# Reshaping a minibinder against a Shimazuella NUDIX protein

The starting design was a 79-residue, three-helix minibinder that laid its second helix across a NUDIX domain-containing protein from Shimazuella. All structures and binding effects described here were computed rather than measured, and they may be mistaken.

Target sequence: MPYTICLIRRNRKVLLINKEKPTWMGRWNGVGGKIEKGETPKQNILREIQEETTIQLHDVTYKGVVTWSVDHAYMGGMHLFDKELPINFTLQTPFKNKEGIVDWKDYDWVLHRENKGIADTLPHYFPIALKSAQPLNHHFVFEKGVITKYVTKIYDGMDS

Starting binder: SKKTEEDKKLEKEFLEYFKKRLKEIEKKYGNDLEELLKYISSLLIGISLMIEAYDFDFTDIYEEVKKLKEKVKKRKAAQ

At the beginning of helix 2, binder residues E35, K38, Y39 and S42 gathered around target K144. In the middle, binder I45, L49, M50 and A53 covered a hydrophobic patch formed by target W68, M75 and F142. At the far end, binder Y54 met target P2 and K34. Each variant was made from the best design so far, called the working design, and compared with it.

## Helix 1 and the hydrophobic patch

The first replacement was D7E, in helix 1, where the aspartate had only grazed target K34. When it went into the binder, predicted affinity rose, and D7E was kept. E7 made no steady contact in this model, but binder F14 and Y17 now rested on target M75 and A73, respectively. The benefit may have come from how the whole helix settled.

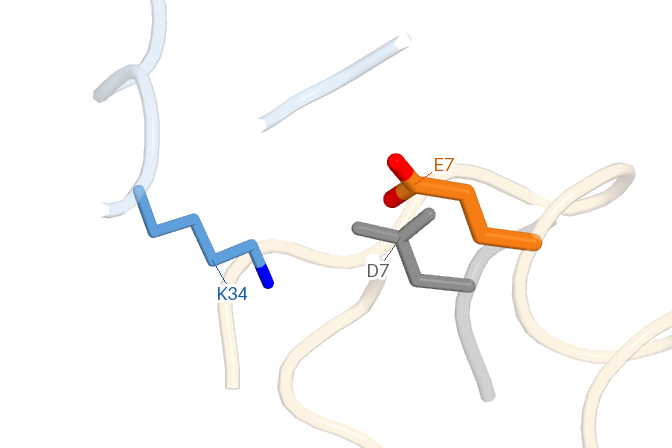
D7E near target K34, with the old side chain in gray, the new one in orange and the target in blue. Each close-up shows one of several predicted models, with close polar atoms joined by dashes; only those that persist from model to model count as bonds in the text.

Next came T4D with A53M. Binder T4 had no steady partner, while A53 lightly brushed target P2, Y3, W68 and G77. The pair seemed to help modelled binding, and both joined the working design. M53 packed against target Y3, W68 and G77, binder L49 gained target M75, and D4 just reached target K37. Methionine plausibly filled space that alanine left empty, though neither replacement was tested alone.

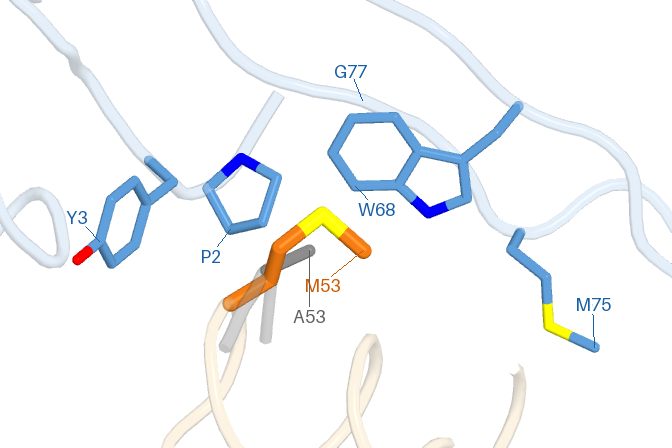
A53M among target P2, Y3, W68, M75 and G77.

I45V and M53A shortened two binder side chains, the first lying on target F142 and G145, the second on target Y3, W68 and G77. This variant was one to drop, with far weaker predicted binding. V45 kept its partners, but A53 held only W68, and the contacts from binder Y17 to target A73 and binder L49 to target M75 disappeared. A new hydrogen bond from binder E52 to target N29 apparently could not offset the lost packing.

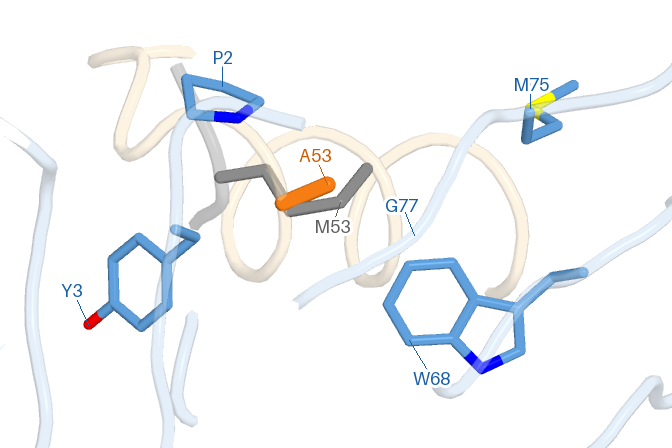
M53A with target P2, Y3, W68, M75 and G77.

S48K replaced a helix 2 serine that had no steady contact. With lysine there, computed affinity fell steeply, so the serine stayed. K48 did lie against target W24, but fitting a long, charged side chain there may have cost more than the contact returned.

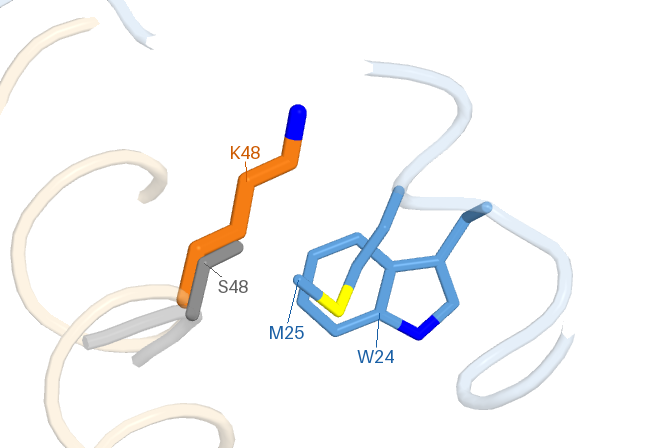
S48K beside target W24 and M25.

## Along helix 2, from target K144 to P2

R21H and K38E altered a binder arginine that skimmed target D71 and a lysine that leaned on target K144. Together they appeared to hurt predicted binding badly and were discarded. The binder could not be placed reliably, leaving no contacts to interpret. A glutamate near a target lysine might look attractive, but this pair could not reveal its individual effect.

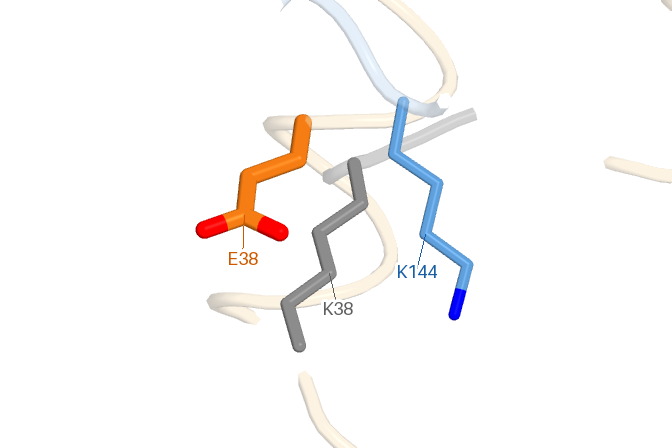
K38E with target K144.

L49T changed the central leucine that covered target W68 and M75. The variant was rejected, as it was expected to bind far worse. T49 held no steady contact, suggesting that a short, polar side chain could not anchor the helix on this patch.

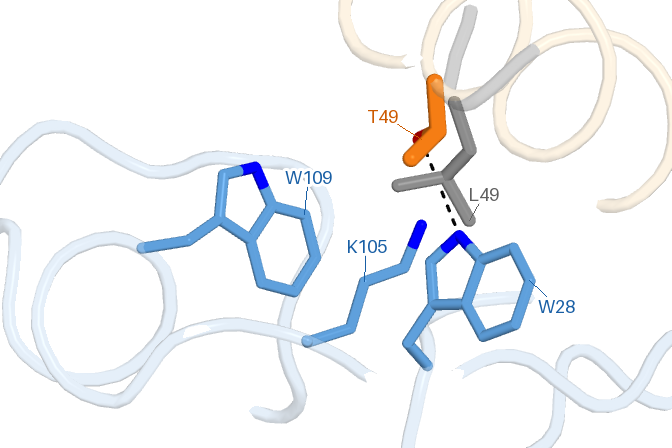
L49T, with the old binder laid onto the new pose and target W28, K105 and W109 drawn.

E35W replaced the glutamate that formed a salt bridge with target K144. Once tryptophan was in, predicted affinity dropped sharply, and E35 was retained. The ring still touched K144, but packing was probably a poor substitute for pairing charges.

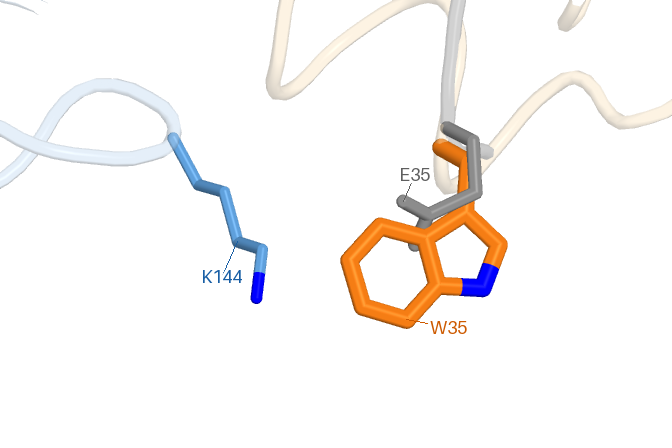
E35W next to target K144.

L49Y returned to the leucine over target W68 and M75. In the model it seemed to do great harm to binding, and it was set aside. Y49 contacted target W68 and F142 but no longer M75. Its rigid ring and hydroxyl may have fitted the patch less well than leucine.

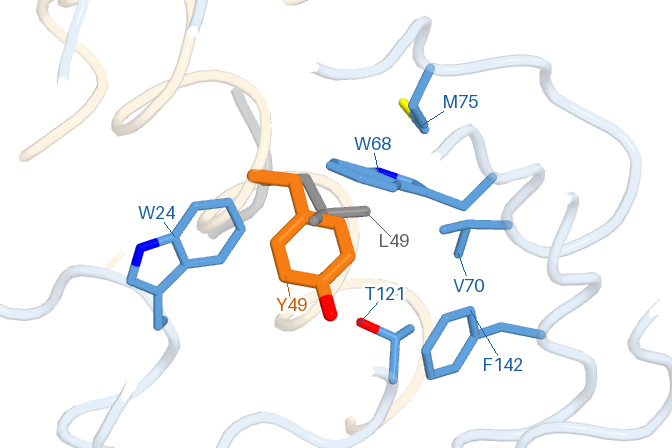
L49Y amid target W24, W68, V70, M75, T121 and F142.

L49M changed that same leucine, alongside I51Y at a position without a steady partner. This variant was passed over for weaker predicted binding. M49 reached target W68, V70, M75 and F142, while Y51 lay on target K21 and P22 and hydrogen-bonded to the K21 backbone. However, binder Y54 traded its backbone hydrogen bond to target K34 for a bond to the backbone of target M75. The added contacts may have come at the price of a less favorable seating.

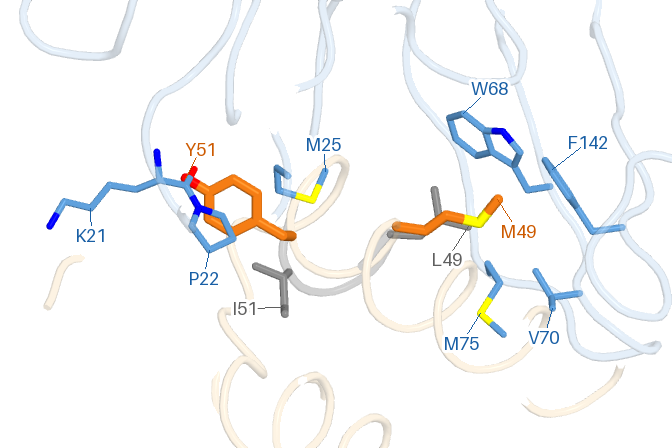
L49M and I51Y with target K21, P22, M25, W68, V70, M75 and F142.

Y54F removed the hydroxyl from the tyrosine that rested on target P2 and bonded through its backbone to target K34. With phenylalanine in place, computed affinity fell, so Y54 remained. Both contacts survived, but binder M53 lost target G77. The hydroxyl may have helped position this end of the helix, though the contacts did not show how.

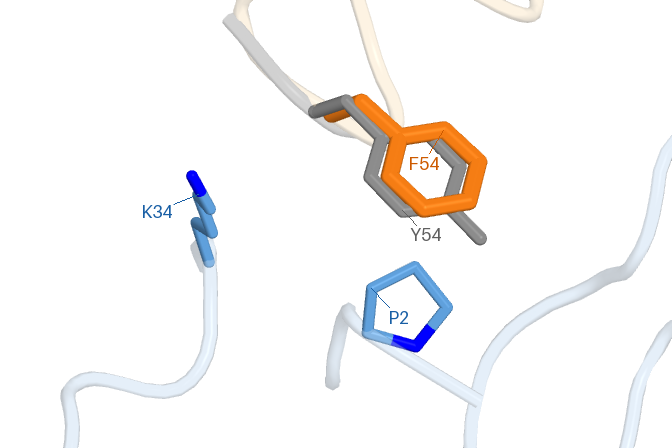
Y54F beside target P2 and K34.

K38T shortened the binder lysine lying against target K144. It seemed to weaken modelled binding and was not adopted. T38 still touched K144, so the contacts did not explain the loss.

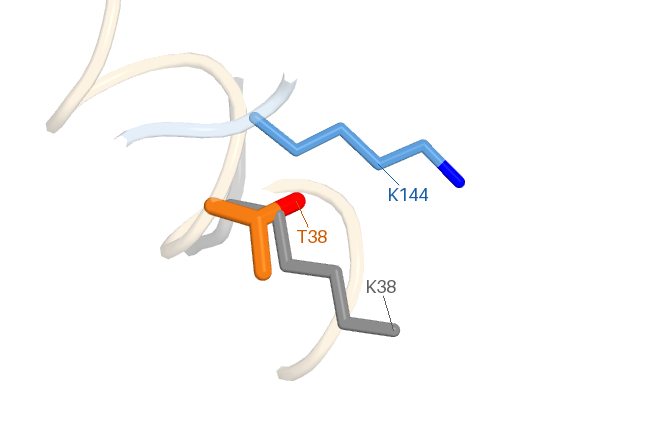
K38T against target K144.

G46V added bulk at a helix 2 glycine that grazed target V70 and M75, while Y62N changed a helix 3 tyrosine with no steady contact in the working design. The variant was dropped, its predicted binding far worse. No dependable pose emerged. Valine might have crowded the interface, or losing tyrosine might have disturbed the binder's fold.

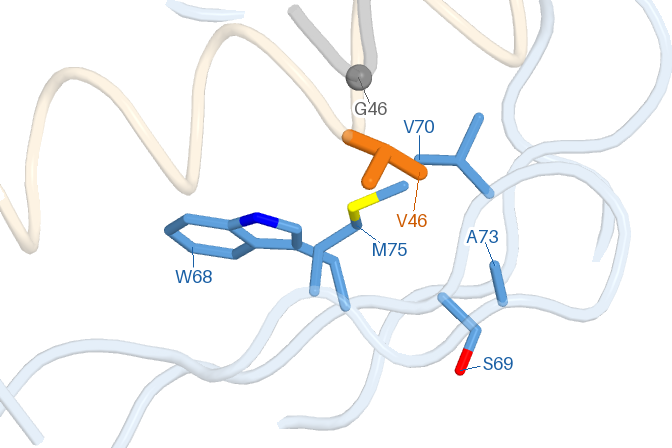
G46V, laid onto the earlier design's pose, with target W68, S69, V70, A73 and M75.

## The rim around target K144, W24 and K34

K19E changed a helix 1 lysine with no steady partner, and K38G removed the side chain resting on target K144. When both entered the binder, predicted affinity rose, making this the working design. E19 made no steady contact, but G38 formed a backbone-to-backbone hydrogen bond with target G145. Glycine probably allowed a closer approach than lysine or threonine had, although a contribution from E19 could not be excluded.

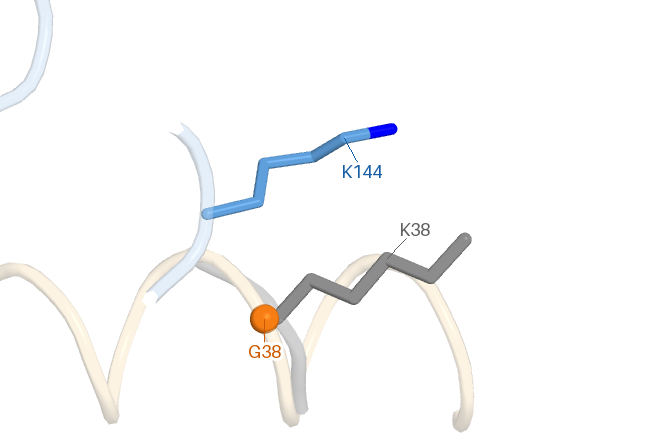
K38G near target K144.

D4L removed an aspartate that by now formed a salt bridge with target K37, and S48L enlarged the serine that now brushed target W24. The pair looked very damaging to predicted binding and was left out. L48 packed against target T23 and W24, while L4 had no steady partner. The lost charge pair, the added bulk, or both could have been responsible.

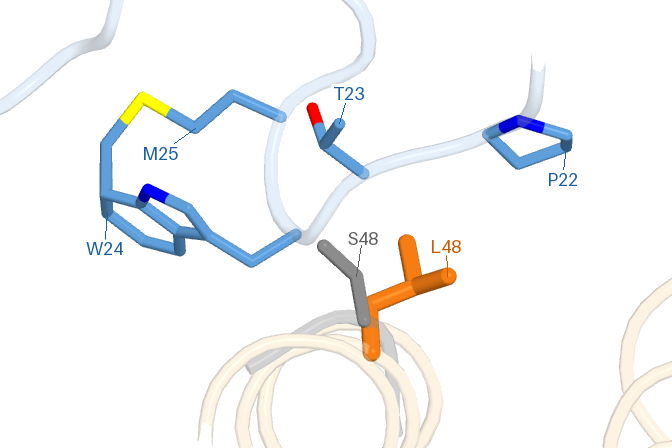
S48L beside target P22, T23, W24 and M25.

K3L replaced a lysine near the binder's N-terminus that had no steady contact. The variant brought no real gain or loss in predicted binding, and K3 stayed. L3 only skimmed target K34, presumably too lightly to matter.

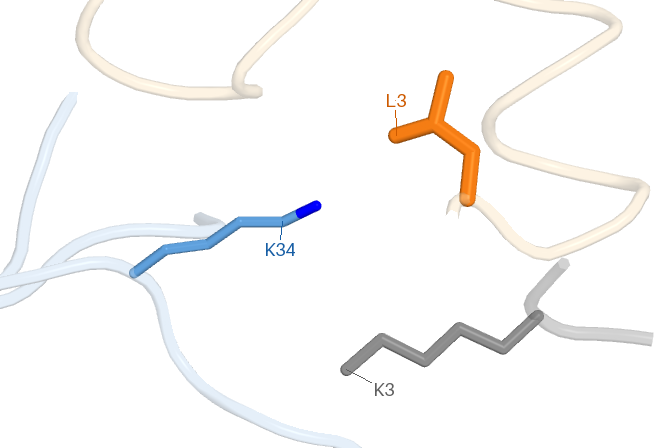
K3L near target K34, with the old binder laid onto the new pose.

Y39Q replaced a tyrosine lying on target D71 and K144, together with S48M at the serine beside target W24. With these in the binder, computed affinity declined, and neither was kept. Q39 scarcely reached the tyrosine's partners, while M48 met target T23. Lost aromatic packing was a plausible cause, but so was bulk at position 48, where every enlargement had accompanied a loss.

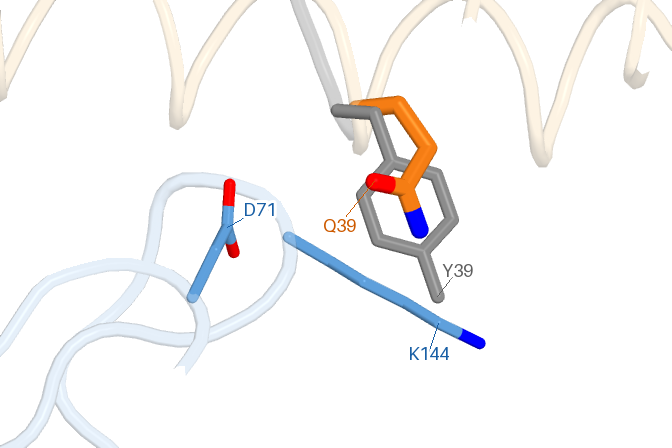
Y39Q with target D71 and K144.

## The interface as a whole

The best design carried T4D, D7E, K19E, K38G and A53M. It was predicted to bind far better than the start, with a confidently modelled interface.

Final binder: SKKDEEEKKLEKEFLEYFEKRLKEIEKKYGNDLEELLGYISSLLIGISLMIEMYDFDFTDIYEEVKKLKEKVKKRKAAQ

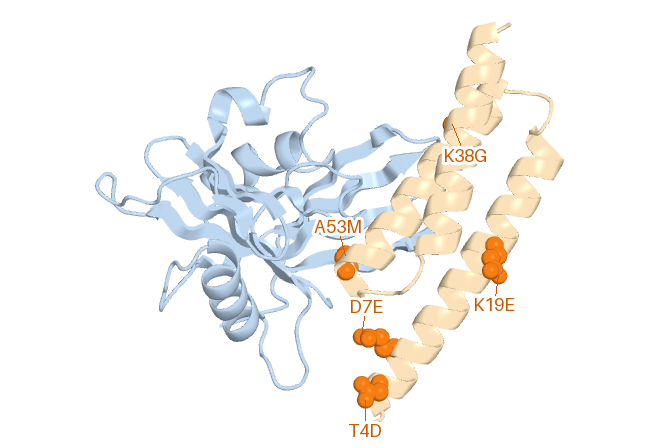
The final complex, with the target in pale blue, the binder in pale orange and side chains that differ from the start as orange spheres.

The predictions favored a hydrophobic center on the binder: I45 on target F142, leucine at 49 on target W24, W68 and M75, and methionine at 53 against target Y3, W68 and G77. Binder F14, F18 and M50 also covered target M75, while tyrosine was preferred to phenylalanine at 54, beside target P2.

Around that center, they favored acidic side chains facing lysines, with binder D4, E7 and E35 pairing with target K37, K34 and K144 in the final model. Near the target's K144–G145 loop, the favored design had glycine at 38, an aromatic ring at 39 and a hydrogen-bonding serine at 42, though the evidence for 38 and 39 came largely from paired replacements and 42 was never varied.

The predictions argued against large side chains at binder position 48, threonine or tyrosine at 49, shrinking 45 and 53 together, and giving up the E35 salt bridge for bulk.